The target is a CDI immunity protein domain-containing protein from Enterococcus.

Target sequence: MYKILYKDFLADASLSVDYNIGYDYLTFYNKSYGNVDYIQCTDHIYLIVDLDESSILGAKVMGLINYFSLDELDELEYPVVAESIKTLYTRIKNTPYSEE

Starting antibody Fv, with heavy (H:) and light (L:) chains each numbered sequentially: VH: QVQLQESGPGLVKPSQTLSLTCSFSGFSLSTSSVVAGWIRQPSGKGLEWLAHIAPRDYKYYNPSLKSRLTISKDTSKNQVSLKITSVTAADTAVYFCARVDTLILARVSWGQGTLVTVSS VL: DIQMTQSTSSLSASVGDRVTITCRASQSILRLLNWYQQKPGKAVKLLIYWANKLESGVPSRFSGSGSGTDYTLTISSLQQEDFATYFCQQESNNKYTFGQGTKLEIK

Here is the predicted structure of the unmutated complex.
């Protein structure tokens, strides 16, 4: 059971957000020098956790556009993380990328 | 079941273009989770990543070599190709192709490698 | 660009020894670091992914640790089949960077 230290991850100025379009990976996390790990929560969602603080730093979502479904958020026990993923998914899905 | 087979020229003269092809079997390169690419190893030295190609032809290159590299994919032949222009003796290496499944963490399949020698 | 340094190019050890191999990144890689084993004439084999996660089929004598910029592969009791070259590799910036390798030789 991990603590959530933020009411809204996306409002934190120290949050790092990255979307790799080729791998279809979304990663967001609060920067930390701690002992971190990746904990699989769903088929496509990993939590990024600080093992020393027992707190959630962020998440990594694999296959964000091509395989992940918003229905997976119903399996996630952390509503703050789920809302952050939903927001970032919507932004990325609505961003026009033309690489022709 | 998944197999990767490199094909290359064996011997290339300095200043020419080195062309490599990797043929894949046991899966399709059109699969949206598959990334394929190339890694090389000069004799007695370490591994050097060259390039990989992701779905929808997104390409990633080693920045130190980018100006000389071209990676491409032919899904109808289930092949990935690499070209290296203006070769020198420093490009002599064993060349491996590799397949990455982006949905399975750190699941990389490697070919057996093909030796390419750059010599006059 | 992220550089990976394996400061030791060659180690000599005996069967039964505890061996550690280190790898340093030029900047934090958030534990997205993999360890590979390569024997002459054989395919490269993944041992450890994401710093400390053991790949399926890899013996439990292999372990990984580290965070930030400093990472370690440990073999707790060296076996005859473990004499090989070991590479670290990072994937934190969606580009792969390998260390130059550490060759583990029989003493």
């Amino acid at each position: 059971m991990y603590k959530i230290l933020y009411k809204d991850f996306l409002a934190d100025a120290s949050l790092s957000v990255d979307y790799n379009i080729g791998y279809d990976y979304l990663t967001f996390y609060n920067k930390s020098y701690g002992n971190v790990d990746y904990i699989q929560c769903t088929d496509h969602i990993y939590l990024i956790v600080d093992l020393d603080e027992s707190s959630i730093l962020g998440a990594k979502v694999m296959g964000l556009i091509n395989y992940f479904s918003l229905d997976e958020l119903d399996e996630l026990e952390y509503p703050v993380v789920a809302e952050s993923i939903k927001t970032l998914y919507t932004r990325i899905k609505n961003t026009p990328y033309s690489e022709e | 079941q998944v197999q990767l087979q490199e094909s290359g020229p064996g011997l290339v003269k300095p200043s020419q273009t080195l062309s490599l092809t990797c043929s894949f079997s046991g899966f399709s390169l059109s699969t949206s989770s598959v990334v394929a690419g190339w890694i090389r190893q000069p004799s007695g030295k370490g591994l050097e990543w060259l390039a990989h190609i992701a779905p929808r032809d997104y390409k990633y290159y080693n920045p130190s070599l980018k100006s000389r590299l071209t990676i491409s994919k032919d899904t109808s032949k289930n092949q990935v190709s690499l070209k290296i222009t203006s070769v020198t003796a420093a490009d002599t290496a064993v060349y491996f192709c590799a397949r990455v499944d982006t949905l399975i963490l750190a699941r990389v399949s490697w070919g057996q490698g093909t030796l390419v020698t750059v010599s006059s | 660009d992220i550089q990976m340094t394996q400061s030791t190019s060659s180690l000599s050890a005996s069967v039964g020894d505890r061996v550690t191999i280190t790898c340093r990144a030029s900047q934090s890689i958030l534990r997205l670091l993999n360890w590979y084993q390569q024997k002459p004439g054989k395919a490269v084999k993944l041992l450890i992914y994401w710093a400390n996660k053991l790949e399926s089929g890899v013996p439990s004598r292999f372990s990984g640790s580290g965070s930030g910029t400093d990472y370690t592969l440990t073999i707790s009791s060296l076996q005859q089949e473990d004499f090989a070259t070991y590479f670290c590799q990072q994937e934190s910036n969606n580009k792969y960077t390998f260390g130059q390798g550490t060759k583990l030789e029989i003493k």

All structures and outcomes here are computed predictions, and none has been checked by experiment.

## Variant 1: H:P55E

H:P55E, in CDR-H2, is predicted to be tolerated, ranking about level with the start. H:Pro55 only grazes target Gly22, whereas the glutamate hydrogen-bonds to target Asn66. Meanwhile H:Ser32 stops resting against target Tyr67, which may offset the new bond. The start remains the working design.

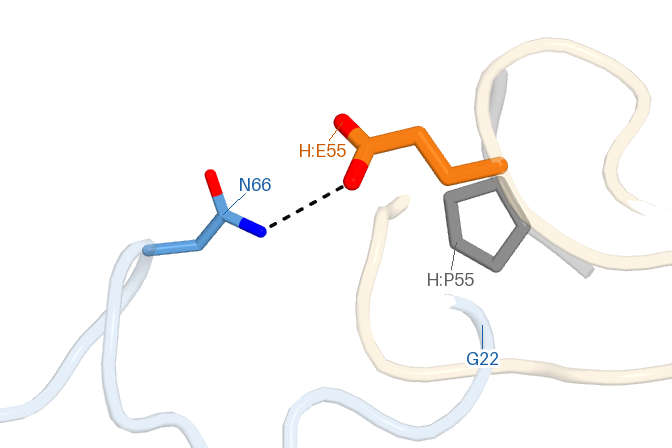
H:P55E is shown near target Gly22 and Asn66, with the old side chain gray, the new one orange and the target residues blue. The close-ups each come from a single predicted structure, whose polar contacts are dashed; only those that persist from model to model count as bonds in the text.

## Variant 2: L:L32F

L:L32F, in CDR-L1, is predicted to be severely damaging and is dropped. L:Leu32 lies against target Tyr38. The variant cannot be placed reliably on the target, so its contacts are unknown, but a rigid ring may be too bulky for this spot.

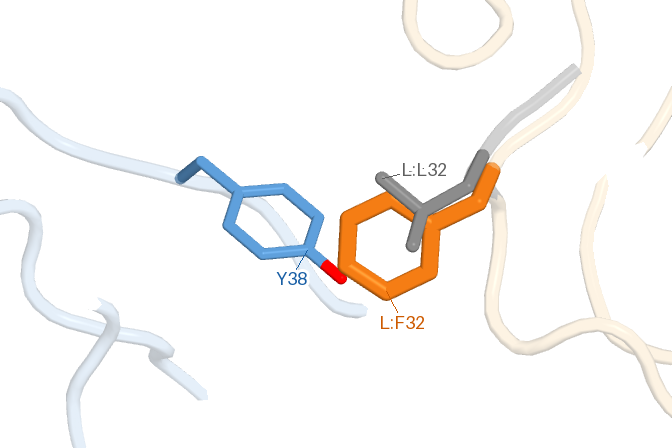
L:L32F is overlaid on the earlier design's pose beside target Tyr38.

## Variant 3: H:V35Y

With H:V35Y in CDR-H1, the design is far inferior by the score. The compact H:Val35 sits against target Tyr23, and no dependable binding pose emerges for its replacement. Crowding by the much larger tyrosine is a plausible cause. Valine stays.

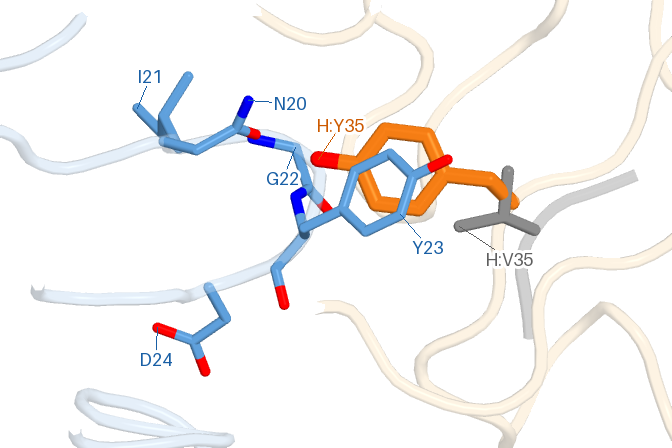
H:V35Y is superimposed on the earlier design's pose, with target residues Asn20 through Asp24.

## Variant 4: H:T102W

H:T102W, in CDR-H3, is predicted to impair binding and is not kept. H:Thr102 nestles against target Tyr23 and Tyr25, and its backbone hydrogen-bonds to Tyr25. The variant's placement is uncertain, so it is only an inference that the indole outgrows the space beside these rings.

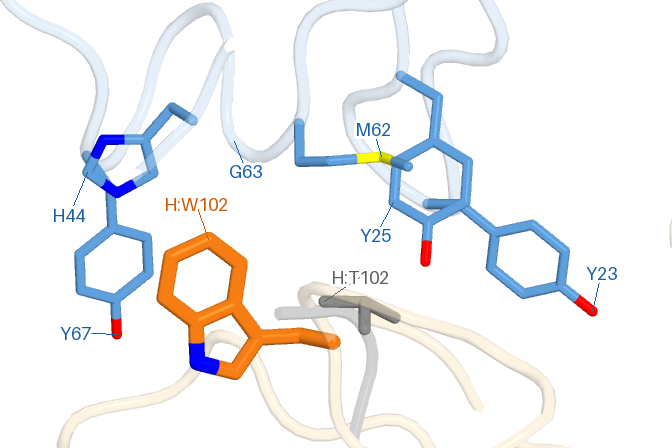
H:T102W is shown with target Tyr23, Tyr25, His44, Met62, Gly63 and Tyr67.

## Variant 5: H:T102V and L:Y96W

H:T102V in CDR-H3 and L:Y96W in CDR-L3 are together predicted to be advantageous, and both enter the working design. H:Val102 preserves the packing with target Tyr23 and Tyr25 and the backbone bond to Tyr25. L:Trp96 hydrogen-bonds to target Tyr23, as the tyrosine does. Elsewhere, H:Arg56 gains a bond to the backbone of target Ile21, and H:His52 loses its packing with Tyr23.

Valine resembles threonine with a methyl in place of the hydroxyl, which may suit aromatic neighbours. Neither mutation is tried alone, however, so the credit belongs to the pair.

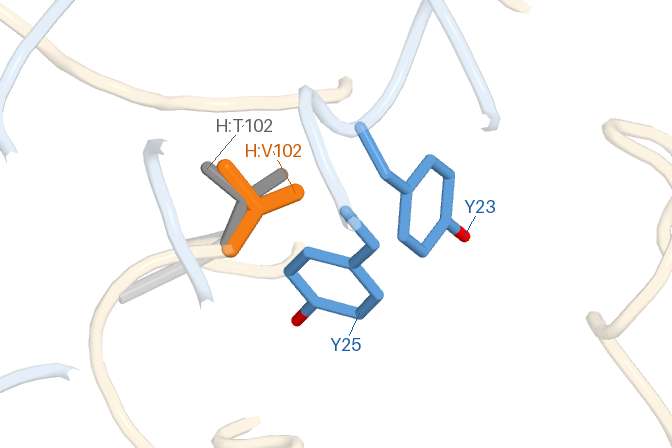
H:T102V is shown beside target Tyr23 and Tyr25.

## Variant 6: H:P55W

H:P55W leaves predicted binding essentially unchanged and is not adopted. Where proline just brushes target Gly22, tryptophan lies against Gly22 and Asn66 and hydrogen-bonds to the Ile21 backbone. H:Ser32 also reaches target Asn66. H:Arg56 gives up its own bond to Ile21, so the gain may be partly an exchange.

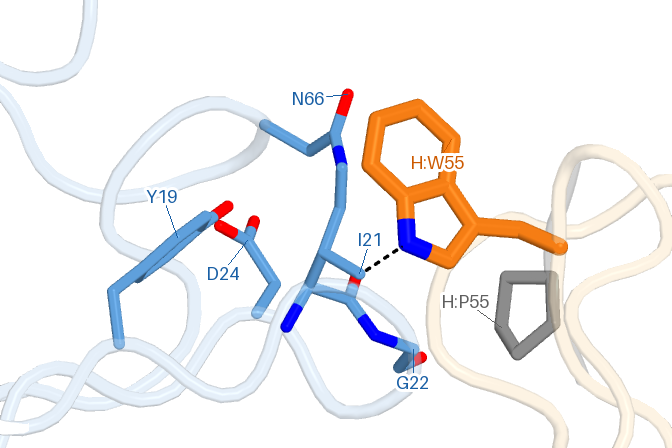
H:P55W is shown among target Tyr19, Ile21, Gly22, Asp24 and Asn66.

## Variant 7: L:L32E

L:L32E is predicted to improve binding and joins the working design. In the model preceding this mutation, L:Leu32 makes only glancing contact with target Lys60. Glutamate forms a salt bridge with that lysine, and both touches and hydrogen-bonds to target Tyr38. A flexible acid appears to suit this amine and phenol better than either leucine or phenylalanine.

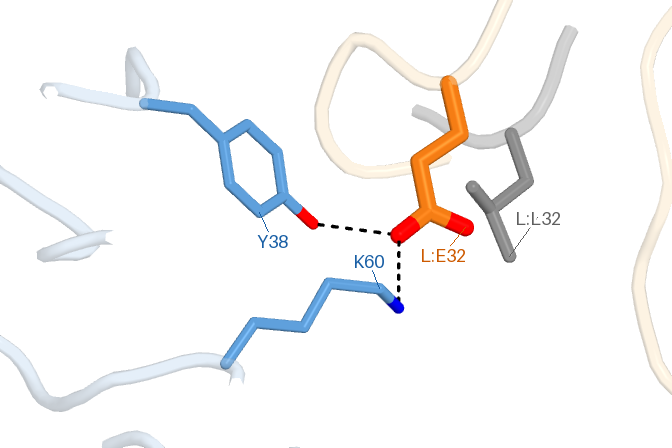
L:L32E is shown with target Tyr38 and Lys60.

## Variant 8: H:S33R

The CDR-H1 mutation H:S33R is predicted to be tolerated, with no clear benefit. Serine and arginine both lean on target Tyr67, so the added length and charge find no new partner. H:Arg56 picks up a hydrogen bond to target Tyr19. The working design keeps serine.

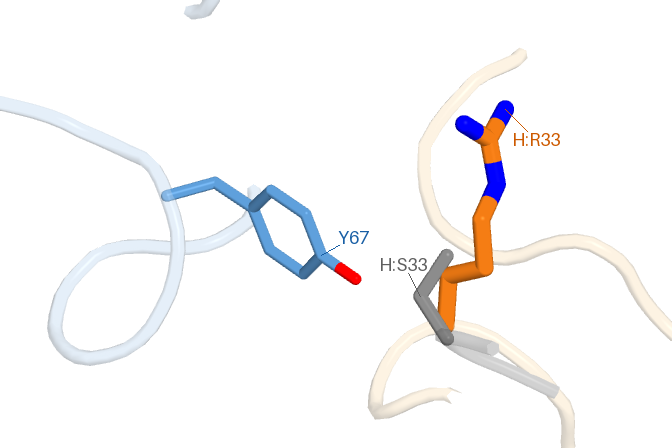
H:S33R is shown next to target Tyr67.

## Variant 9: L:L30R

L:L30R, in CDR-L1, is neither superior nor inferior by the score and is set aside. Leucine contacts target Tyr29 and Tyr38. Arginine still rests on Tyr29, perhaps through its aliphatic stem, and bonds to Tyr38 through its backbone. Farther away, H:Arg56 meets target Asn66, H:Ala54 leaves target Gly22, and L:Glu91 loses both its bond and its packing with target Tyr23.

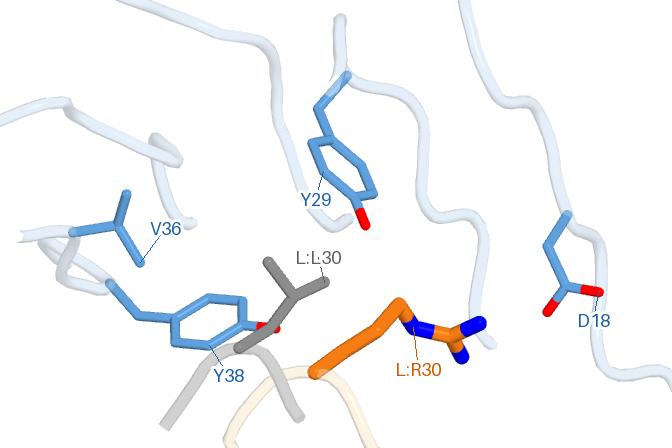
L:L30R is shown with target Asp18, Tyr29, Val36 and Tyr38.

## Variant 10: H:Y58W and L:R31T

Combining H:Y58W in CDR-H2 with L:R31T in CDR-L1 is predicted to be neutral, and neither is carried forward. H:Trp58 keeps the contact with target Ile21 and trades Gly22 for Tyr97, Ser98 and Glu99. L:Thr31 still touches target Val36 but lacks arginine's bond to that residue's backbone and its salt bridge with Asp37. The two effects could cancel, or both could be small.

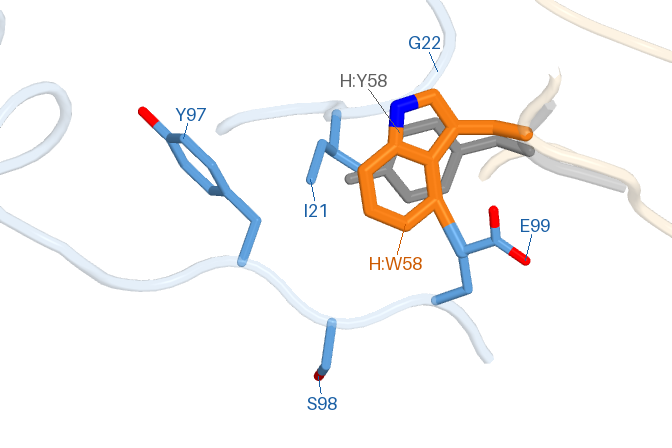
H:Y58W is shown near target Ile21, Gly22, Tyr97, Ser98 and Glu99.

## Variant 11: H:L103T and L:S28R

The pair H:L103T in CDR-H3 and L:S28R in CDR-L1 is inferior by the score and is discarded. H:Leu103 spans target Met62 and Tyr67, while the shorter threonine reaches only Tyr67. L:Ser28 has no stable partner, but arginine lies along target Tyr33 and bonds to its backbone. L:Leu30 also meets Tyr33, and L:Glu91 loses its packing with target Tyr23. Giving up the hydrophobic Met62 contact may be the cost, though neither mutation is isolated.

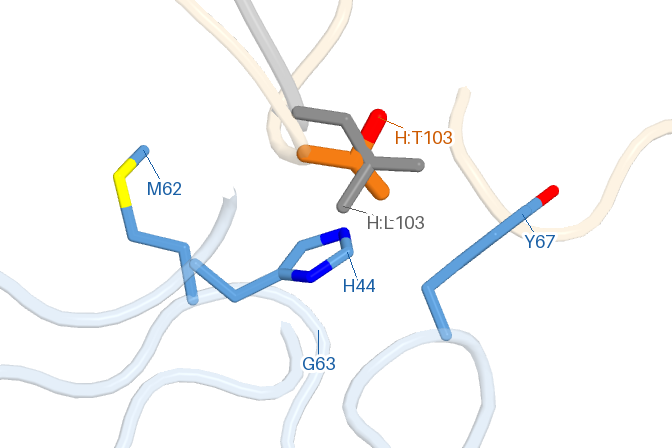
H:L103T is shown with target His44, Met62, Gly63 and Tyr67.

## Variant 12: H:Y60E

H:Y60E, in CDR-H2, is predicted to be tolerated but does not displace the working design. Here tyrosine rests against target Glu99, and glutamate finds no lasting contact. H:Arg56 swaps its bond to the target Ile21 backbone for packing with Asn66, and L:Asn94 settles against target Asn20. The ring seems dispensable in this background.

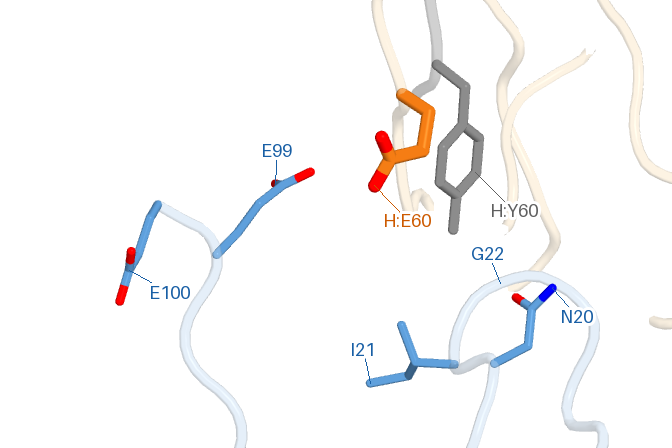
H:Y60E is shown near target Asn20, Ile21, Gly22, Glu99 and Glu100.

## Variant 13: L:R31Y

Predicted binding hardly moves with L:R31Y, so arginine stays. Tyrosine lies against target Val36 and Tyr38, giving up the Val36 backbone bond and the Asp37 salt bridge. Target Tyr38 loses its packing with L:Leu30 and its bond to L:Glu32, and L:Ser67 releases the backbone of target Gly34. H:Arg56 may compensate with a hydrogen bond to target Tyr19 and a salt bridge with Asp24.

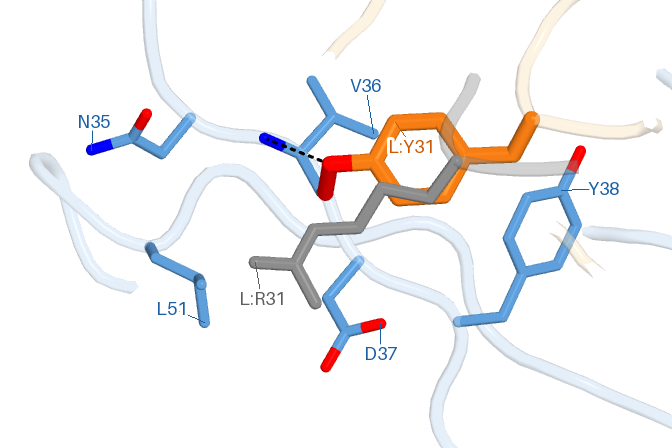
L:R31Y is shown with target Asn35, Val36, Asp37, Tyr38 and Leu51.

## Variant 14: H:S32G

H:S32G, in CDR-H1, is about even by the score and is not retained. Serine scarcely reaches target Tyr67, whereas glycine hydrogen-bonds to it through the backbone. H:Arg56 adds contact with target Asn66. The serine side chain apparently contributes little at this stage.

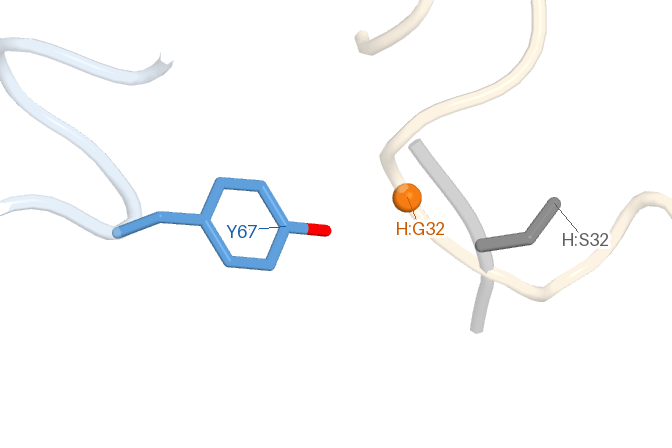
H:S32G is shown beside target Tyr67.

## Variant 15: H:P55W

H:P55W, now made on the design carrying L:Glu32, is superior by the score and is adopted. In place of proline's faint contact with target Gly22, tryptophan covers Gly22, Asp24, Ile65 and Asn66 and bonds to the Ile21 backbone. Again H:Ser32 gains target Asn66, and H:Arg56 loses its Ile21 bond.

The Asp24 and Ile65 contacts are absent in variant 6, so a more fully seated indole may explain the different outcome. The contacts do not show how L:Glu32 would bring that about.

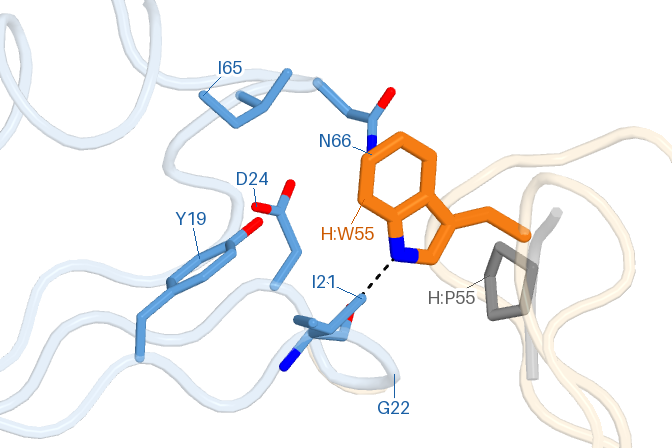
H:P55W is shown among target Tyr19, Ile21, Gly22, Asp24, Ile65 and Asn66.

## Variant 16: H:S33Y

H:S33Y is predicted to impair binding greatly and is rejected. H:Ser33 touches target Tyr67 and bonds to it through the binder backbone. Tyrosine stays against Tyr67 and adds packing and a hydrogen bond with Asn66, but the backbone bond disappears. Neighbouring H:Ser32 also loses its backbone bond to Tyr67 and its packing with both target residues. Since flexible arginine is tolerated in an earlier background, the trouble may be the rigid ring, or reduced room with H:Trp55 present.

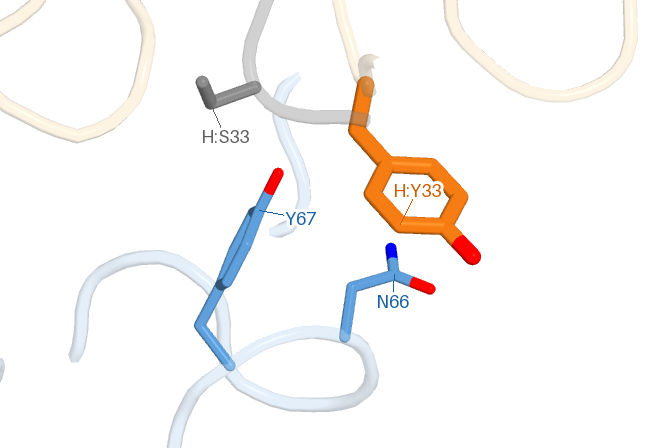
H:S33Y is shown with target Asn66 and Tyr67.

## Variant 17: H:Y58R

H:Y58R is predicted to be damaging, and tyrosine stays. H:Tyr58 contacts target Ile21 and Tyr97, whereas arginine keeps Ile21 and exchanges Tyr97 for a bond to the Ser98 backbone. H:Trp55 loses its Ile21 bond, and H:Ser32 trades its packing and backbone bond with target Tyr67 for a side-chain bond. These losses seem to outweigh the gains, which include a bond from L:Arg31 to target Asn35.

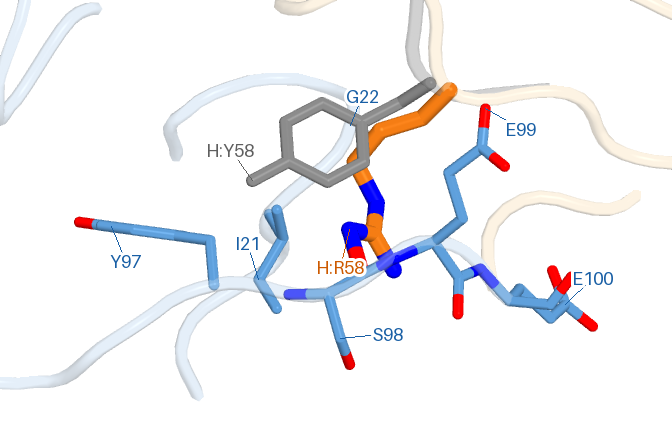
H:Y58R is shown near target Ile21, Gly22 and Tyr97 through Glu100.

## Final design

The best design is variant 15, which carries H:P55W, H:T102V, L:L32E and L:Y96W. It is far superior to the start by the score, and its interface is predicted with moderate confidence.

Final sequence: VH: QVQLQESGPGLVKPSQTLSLTCSFSGFSLSTSSVVAGWIRQPSGKGLEWLAHIAWRDYKYYNPSLKSRLTISKDTSKNQVSLKITSVTAADTAVYFCARVDVLILARVSWGQGTLVTVSS VL: DIQMTQSTSSLSASVGDRVTITCRASQSILRELNWYQQKPGKAVKLLIYWANKLESGVPSRFSGSGSGTDYTLTISSLQQEDFATYFCQQESNNKWTFGQGTKLEIK

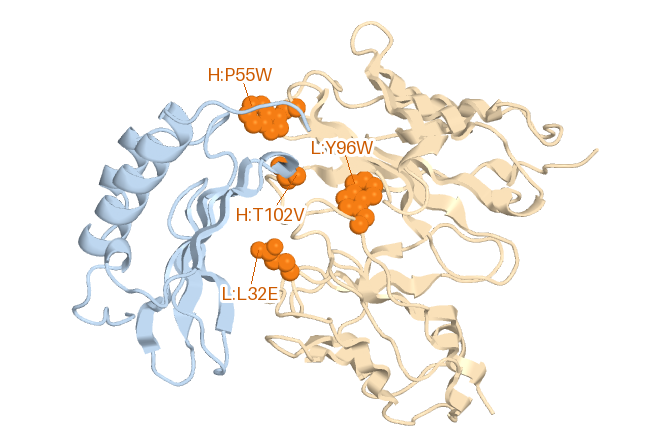
The whole final complex shows the target in pale blue and the binder in pale orange, with side chains that differ from the start as orange spheres.

## What the predictions favor

Around target Tyr23 and Tyr25, the predictions favor compact side chains, as in H:Val35 and H:Val102, with L:Glu91 and L:Trp96 supplying hydrogen bonds to Tyr23. The support for H:Val102 and L:Trp96 is joint. Near target Lys60 and Tyr38, they favor an acid, L:Glu32, that can engage both. Hydrophobic H:Leu103, H:Leu105 and L:Trp50 cover target Met62, although none is varied alone.

Aromatic bulk fits best in CDR-H2. H:Trp55 combines broad packing with a bond to the target Ile21 backbone, though its predicted benefit appears only in the design with L:Glu32. H:Tyr58 fares better than arginine beside target Ile21 and Tyr97. In CDR-H1, the small H:Ser32 and H:Ser33 hold target Tyr67 through their backbones.

L:Leu30, L:Arg31 and H:Tyr60 accept the replacements tried without clear gain. The predictions argue against large rings in place of H:Ser33, H:Val35, H:Val102 or L:Glu32, and for caution wherever a new contact displaces existing backbone bonds and packing.